# Substitutions in a minibinder against a bacterial DUF4442 protein

The starting design is a 78-residue minibinder that rests its first and third helices against a largely helical patch of a bacterial DUF4442 domain-containing protein.

Target sequence: MASELNPEHIAYIQKNFTNSVKFRMAMFNMLPMGWLSGMKVTELNDQQCSVTVPYKRWNKNPFRSTFWAVLGMAAEMSSGALLVMYTHKQKPSVAMLVADCKGEFHKKATDVTTFTCKDAAKIKAAILETMETGEGVLIPCQMEGHNQAGELVAKFSFTWSVKARSK

Starting design: SMTMKEVFDQLYQALWDNADASKATQLAIVRKYAKKIKAIAAGPQTEEDKRYLGKATLFIAGFLEDHLGISVEDFEAN

Folding the sequences together gives this model.
């Protein structure tokens, strides 16, 4: 009964985040570092989120590969977009922060890297849990980044801490 | 006369309203407002005008390169 989210708000985020113009414009105001990187949300649904980040001058380290923090930012967004999708305009509001992260680097990132987080169901369940209980919930999320040839370049994990706010 | 902030806000709103339009339409919007920005920049500027000139320049460059796939050099040559 009280364990459902308004699907219109979910669909709104899915539509606007996957619109390249609207996402870029939102990033310019809300996360300028994300805007500068040229990252994009290419898929956002009830199963997963995919985020790309290009290989370009502003994203490179001195060793002709994508700077690890740029990879990490794109990886974080693949889980962060899922969190926004399930919390935007829902009641009560939900506070969210990254509690920890880990990165593993397997290959130089020298073209577009695509990070995919497949933890949508886990995230939704955690959001519903904190909305019902009012208690903080930790959500360990994982994502893999692949280059254009499909090779694994990096793995990240981000543990999100979420807590529904008092009314 | 129009301030740099007002021109930037109009550019922002025009692109938002045309987010689903063709890339050709979006490029035409960018060209229209780039001309207005240049005109304001050619005259006297307040400190706020200078801040918004920087903001608008970065916004346009990123929109051209990361969304439209057009280099700033090619944009200025045409």
């Amino acid at each position: 009964m009280a364990s459902e989210l308004n699907p219109e708000h979910i669909a709104y985020i899915q539509k606007n985040f996957t619109n390249s113009v609207k996402f870029r414009m939102a990033m310019f105001n809300m996360l300028p570092m994300g805007w500068l990187s040229g990252m994009k949300v290419t898929e956002l649904n009830d199963q997963q989120c995919s985020v790309t980040v290009p290989y370009k001058r502003w994203n490179k380290n001195p060793f002709r590969s994508t700077f690890w923090a740029v990879l990490g930012m794109a990886a974080e967004m693949s889980s962060g977009a899922l969190l926004v999708m399930y919390t935007h305009k829902q009641k009560p509001s939900v506070a969210m922060l990254v509690a920890d992260c880990k990165g593993e680097f397997h290959k130089k990132a020298t073209d577009v890297t695509t990070f995919t987080c497949k933890d949508a169901a886990k995230i939704k369940a955690a959001i519903l849990e904190t909305m019902e209980t009012g208690e903080g919930v930790l959500i360990p999320c994982q994502m893999e980044g692949h280059n254009q040839a499909g090779e694994l370049v990096a793995k990240f994990s981000f543990t999100w801490s979420v807590k529904a706010r008092s009314k | 006369s129009m301030t740099m902030k007002e021109v930037f806000d109009q550019l922002y709103q025009a692109l938002w309203d045309n987010a689903d339009a063709s890339k050709a339409t979006q490029l035409a919007i960018v060209r229209k407002y780039a001309k207005k920005i240049k005109a304001i920049a050619a005259g006297p500027q307040t400190e706020e005008d200078k801040r918004y000139l920087g903001k608008a320049t970065l916004f346009i460059a990123g929109f051209l390169e990361d969304h439209l796939g057009i280099s700033v050099e090619d944009f200025e040559a045409n």

The binder's Tyr12, Leu15, Trp16 and Phe59 surround target Met25, while its Phe8, Lys55 and Phe59 meet target Phe28. Binder Ala19, Phe63 and His67 cover target Val21, and binder Asp66 forms salt bridges with target Arg24 and Lys56.

All structures and effects on binding here are computational predictions, not measurements. Each variant is built from and compared with the incumbent, the best design so far.

## W16F

Q: What happens when binder Trp16, in helix 1, shrinks to phenylalanine?

A: W16F ranks better and is carried forward. The smaller ring still lies against target Lys22 and Met25, while binder Tyr12 loses its packing with target Asn29. These contacts do not explain the gain.

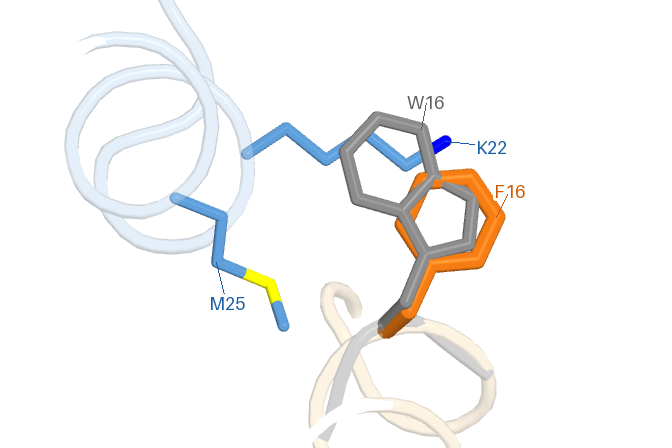
W16F beside target Lys22 and Met25, with the old side chain gray, the new one orange and target residues blue. The close-ups each come from a single predicted structure, whose polar contacts are dashed; the discussion ignores those that don't recur across predictions.

## L15Y

Q: How does tyrosine fare in place of binder Leu15, in helix 1?

A: L15Y is predicted to bind far worse. Either side chain touches target Met25, but binder Phe16 now loses target Lys22. The larger, more polar tyrosine may crowd its neighbor.

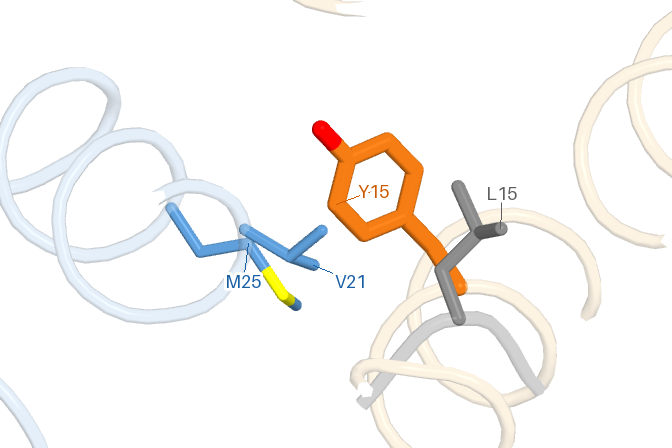
L15Y with target Val21 and Met25.

## D66W

Q: What follows from replacing binder Asp66, in helix 3, with tryptophan?

A: D66W comes out behind in the prediction. The ring spreads across target Arg24, Ser37, Gly38, Pro54 and Lys56 and hydrogen-bonds to the target's Trp35 backbone. However, the salt bridges disappear, as does the hydrogen bond from binder His67 to target Ser20. Added surface apparently cannot repay these polar losses.

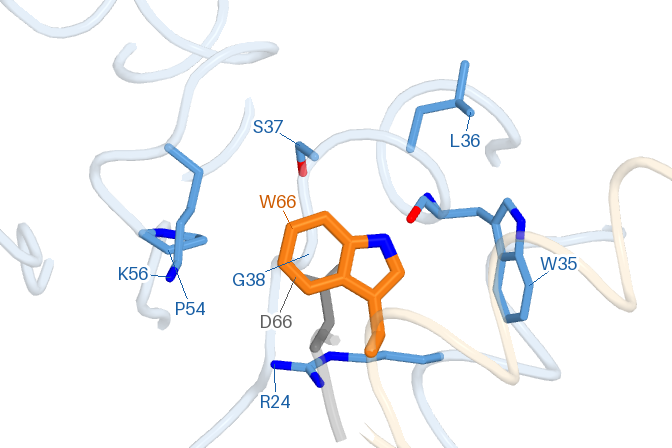
D66W among target residues including Arg24, Trp35 and Lys56.

## Y12F, K55I and D66N

Q: What does Y12F in helix 1 do alongside K55I and D66N in helix 3?

A: The combination is predicted to destabilize the complex. Binder Phe12 and Ile55 keep contact with target Met25 and Phe28, respectively, but the tyrosine's hydrogen bonds are gone. Neutral Asn66 hydrogen-bonds to target Lys56 and cannot form salt bridges. Either loss could contribute.

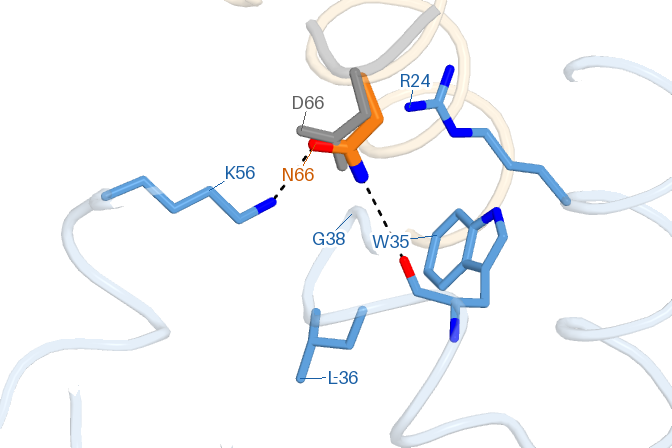
D66N near target Arg24, Trp35, Gly38 and Lys56.

## L11M

Q: Does exchanging binder Leu11 for methionine in helix 1 matter?

A: L11M is predicted to be beneficial and joins Phe16 in the incumbent. Neither side chain consistently reaches the target, although binder Leu58 now meets target Phe28. Flexible methionine may act indirectly, adjusting how the binder's helices settle.

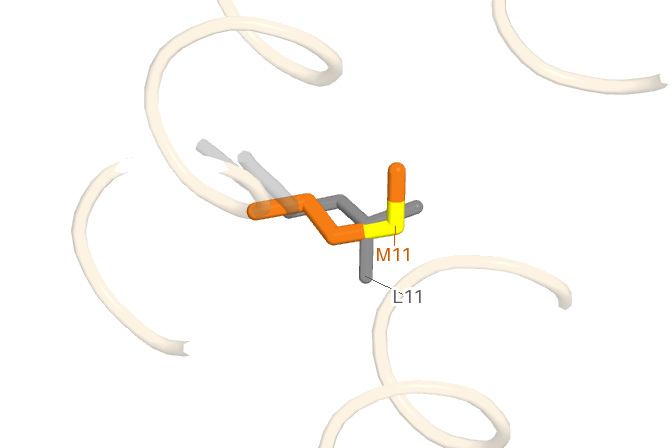
L11M, with no target residue close enough to draw.

## M11L, F16W and A21S

Q: What if M11L and F16W restore the original helix 1, with A21S added in the following loop?

A: This variant ranks worse. Binder Trp16 touches target Lys22 and Met25 as phenylalanine does, and binder positions 11 and 21 make no lasting target contact. Binder Leu58 leaves target Phe28, consistent with an indirect role for Met11, though the substitutions cannot be judged separately here.

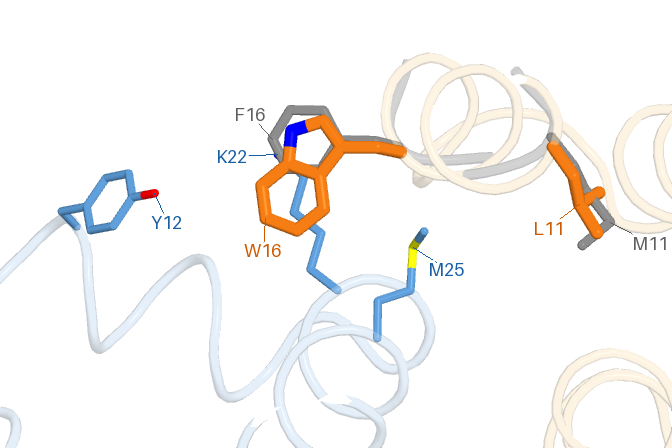
F16W and M11L, with target Tyr12, Lys22 and Met25.

## Y12F

Q: What is the effect of removing only the hydroxyl of binder Tyr12?

A: Y12F is predicted to be deleterious. The ring stays against target Met25 and also reaches target Phe28, but it can no longer hydrogen-bond to the Met25 backbone. That bond seems worth more than the added nonpolar contact.

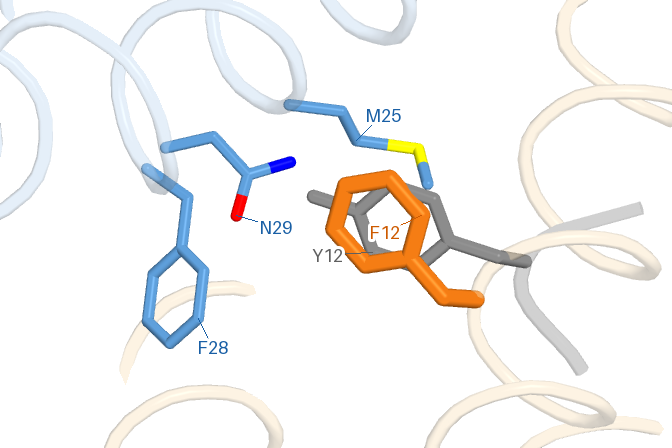
Y12F beside target Met25, Phe28 and Asn29.

## F8Y, F16W and G69D

Q: How do F8Y and F16W in helix 1 combine with the loop substitution G69D?

A: They come out ahead in the prediction, and all are kept. Binder position 8 trades contact with target Phe28 for a hydrogen bond to target Asn29, and the larger Trp16 extends to target Asn16. Binder Asp69 has no stable target partner.

Binder Tyr12 and Lys55 also gain hydrogen bonds, to the target's Ala26 backbone and Asn29 respectively. This richer polar network plausibly helps, but no single substitution can take the credit.

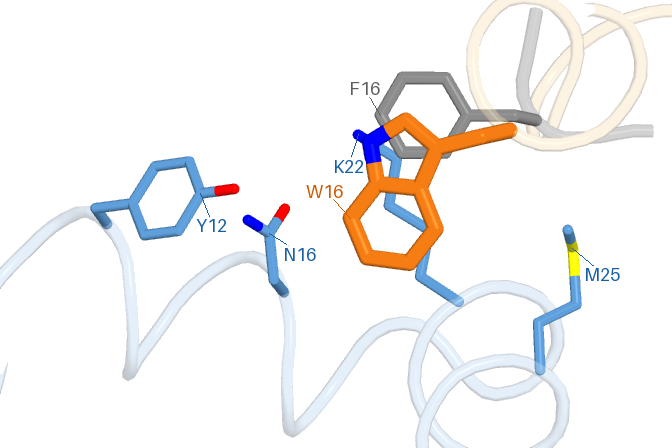
F16W with target Tyr12, Asn16, Lys22 and Met25.

## D74E

Q: What comes of lengthening binder Asp74, in helix 4, to glutamate?

A: D74E is predicted to be neutral, so the incumbent stays. The charge is conserved, and neither residue steadily engages the target.

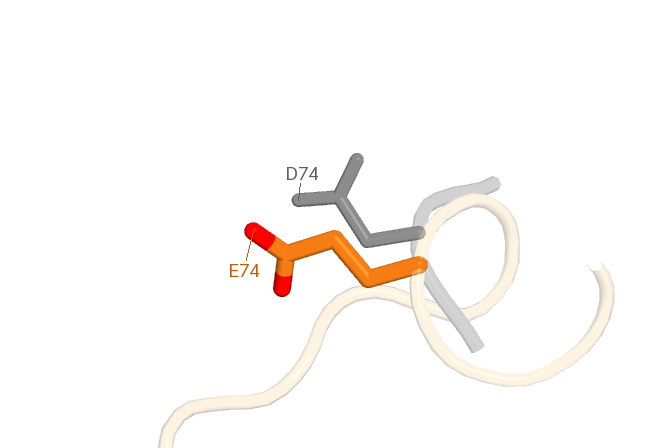
D74E, with no target residue near enough to show.

## Y12A, A19I and D66E

Q: How does the binder respond to Y12A and D66E together with A19I in the loop after helix 1?

A: The variant ranks far worse. Binder Ile19 still meets target Val21 and Lys22, and Glu66 keeps the salt bridge to target Arg24. Binder Ala12, however, only grazes target Met25 and lacks the tyrosine's hydrogen bonds. Binder Leu15, Asp20 and Phe63 also lose contacts. Removing the tyrosine is a likely cause, though the other substitutions may contribute.

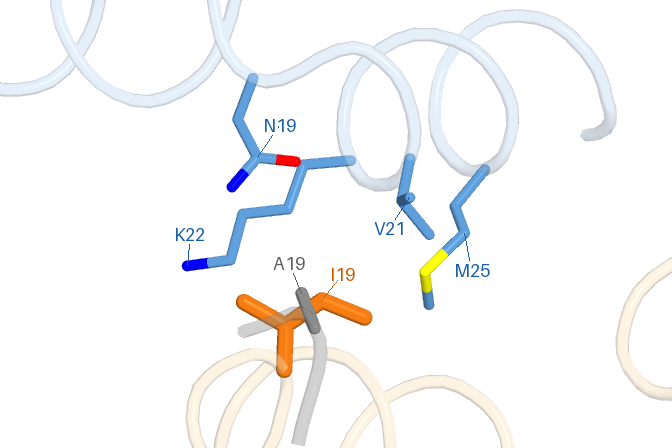
A19I among target Asn19, Val21, Lys22 and Met25.

## L58E and E65R

Q: What results from altering the charges on helix 3 with L58E and E65R?

A: The pair is predicted to stabilize the complex and enters the incumbent. Binder Glu58 lies against target Phe28 and Trp35, as leucine does. Binder Arg65 replaces a residue with no steady target partner and sits near target Arg24, a normally repulsive pairing. The contacts leave this improvement unexplained.

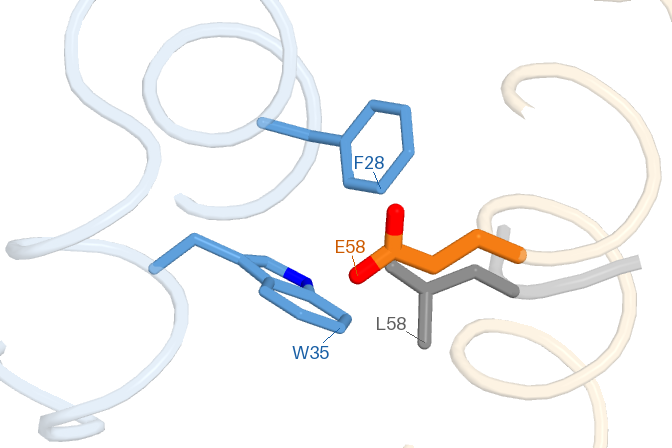
L58E beside target Phe28 and Trp35.

## Y8G, L15F and E58M

Q: Where do Y8G and L15F in helix 1, plus E58M in helix 3, leave the design?

A: It falls far behind in the prediction. Binder Phe15 and Met58 keep their predecessors' partners, but Gly8 gives up target Phe28 and Asn29, and binder Tyr12 loses its bonds to the target backbone. Glycine may both loosen the helix and remove support for Tyr12.

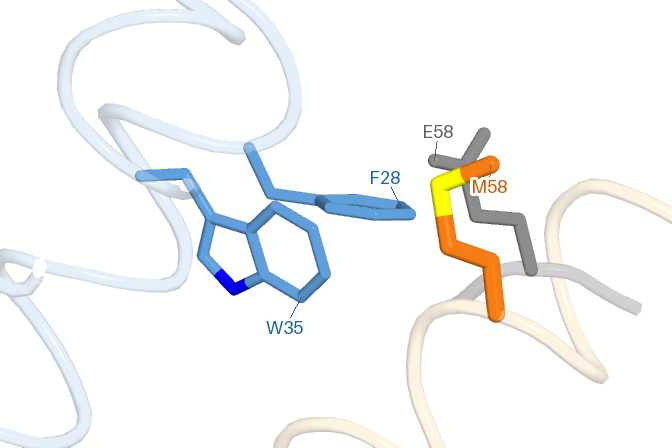
E58M with target Phe28 and Trp35.

## W16R

Q: How does arginine compare with tryptophan at binder position 16?

A: W16R is predicted to be strongly deleterious. Arginine hydrogen-bonds to the target's Tyr12 and Asn16, but forfeits the ring's packing against target Lys22 and Met25 and brings positive charge close to that lysine. Lost hydrophobic cover and repulsion probably outweigh the new bonds.

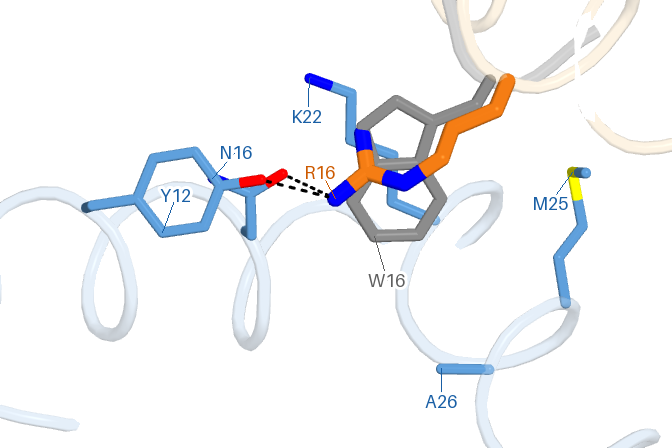
W16R among target Tyr12, Asn16, Lys22 and Met25.

## E58L, E73A and N78Q

Q: What happens when E58L accompanies E73A in helix 4 and N78Q at the binder's end?

A: The variant ranks about the same and is not adopted. Binder Leu58 retains target Phe28 and Trp35, while positions 73 and 78 make no persistent target contact. This suggests that position 58 does not require a negative charge.

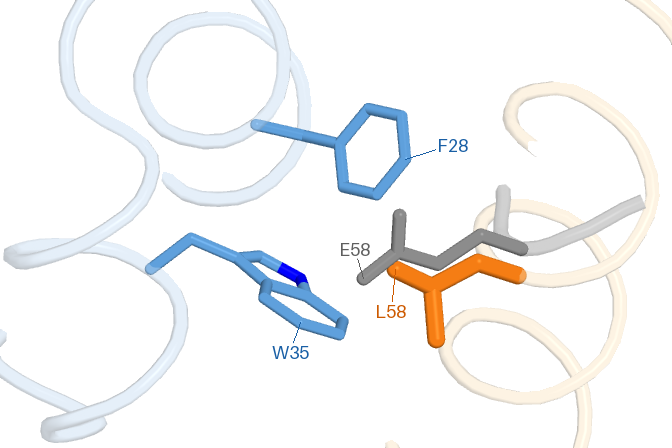
E58L next to target Phe28 and Trp35.

## F63V

Q: What does valine do in place of binder Phe63, in helix 3?

A: F63V is predicted to bind worse. Phenylalanine reaches target Val21, whereas valine has no consistent target contact. The shorter side chain presumably leaves this nonpolar spot less covered.

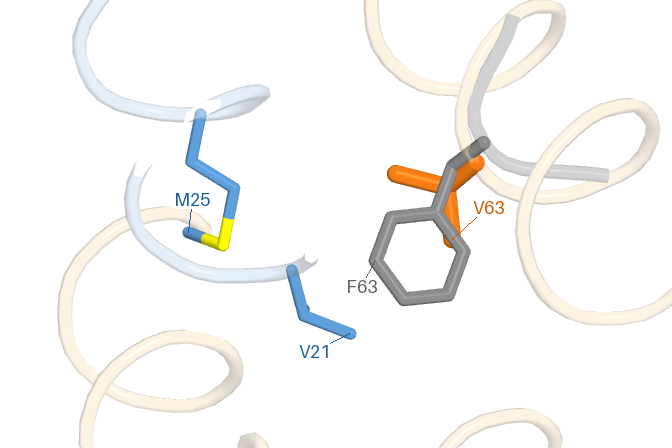
F63V with target Val21 and Met25.

## Y12R, K55Y and E58L

Q: How does Y12R in helix 1 fare with K55Y and E58L in helix 3?

A: The set comes out behind in the prediction. Binder Arg12 keeps the hydrogen bond to the target backbone at Met25 but not at Ala26. Binder Tyr55 merely brushes target Phe28 and lacks lysine's bond to target Asn29. Since Leu58 preserves its position's contacts, the other substitutions are likelier causes.

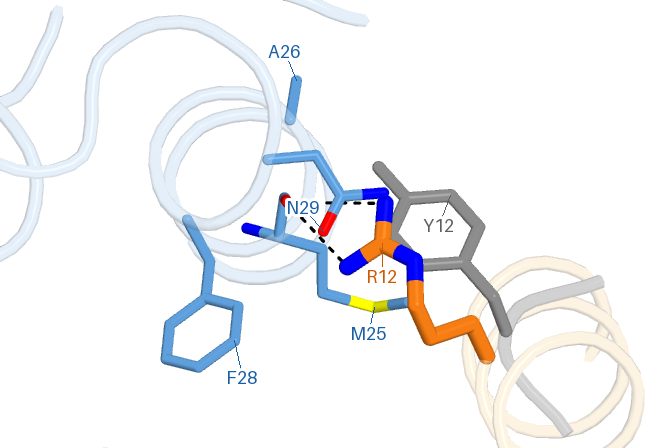
Y12R beside target Met25, Ala26, Phe28 and Asn29.

## Y8Q and W16E

Q: What follows when Y8Q and W16E put flexible polar side chains on helix 1?

A: They are predicted to destabilize the complex greatly. Binder Gln8 loses target Phe28 and Asn29, and Glu16 hardly reaches target Lys22 and Met25, despite its charge complementing the lysine. Binder Tyr12 again loses its bonds to the target backbone, suggesting that the flanking rings help position it.

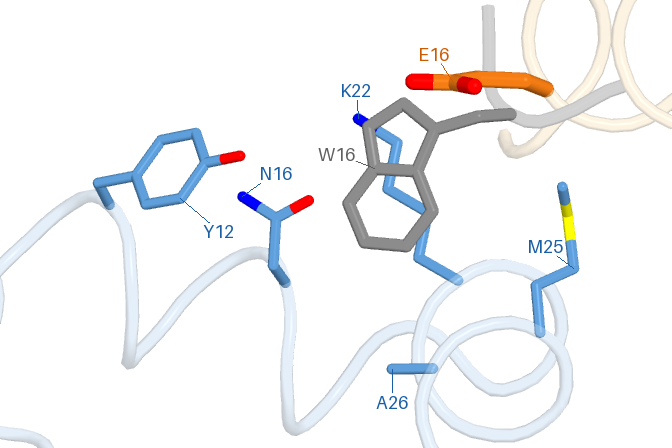
W16E among target Tyr12, Asn16, Lys22 and Met25.

## The final design

The best design is the incumbent established by L58E and E65R. It differs from the start by F8Y, L11M, L58E, E65R and G69D, with Trp16 restored. It ranks far better than the start, and its interface is predicted with confidence.

Final sequence: SMTMKEVYDQMYQALWDNADASKATQLAIVRKYAKKIKAIAAGPQTEEDKRYLGKATEFIAGFLRDHLDISVEDFEAN

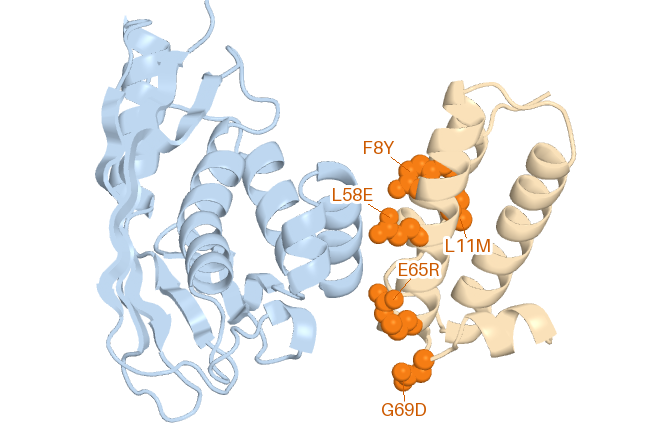
The final complex, with the target pale blue, the binder pale orange and side chains that differ from the start as orange spheres.

## What this target wants from a binder

The predictions favor an aromatic face on binder helix 1. Tyr12 covers target Met25 and hydrogen-bonds to the target backbone, while Tyr8 pairs ring contact with a bond to target Asn29. Position 16 suits phenylalanine or tryptophan over target Lys22 and Met25. Leucine is preferred to tyrosine at 15, and methionine to leucine at 11, outside the direct interface.

On helix 3, the favored design keeps Phe59 against target Met25 and Phe28, Phe63 against target Val21, Lys55 bonded to target Asn29, and Asp66 paired with target Arg24. Position 58 appears to accept glutamate or leucine.

The predictions argue against removing the Tyr12 hydroxyl, placing charge at 16 or shortening 63. Variants lacking the ring at 8 or the acid at 66 also rank worse, though mostly alongside other substitutions.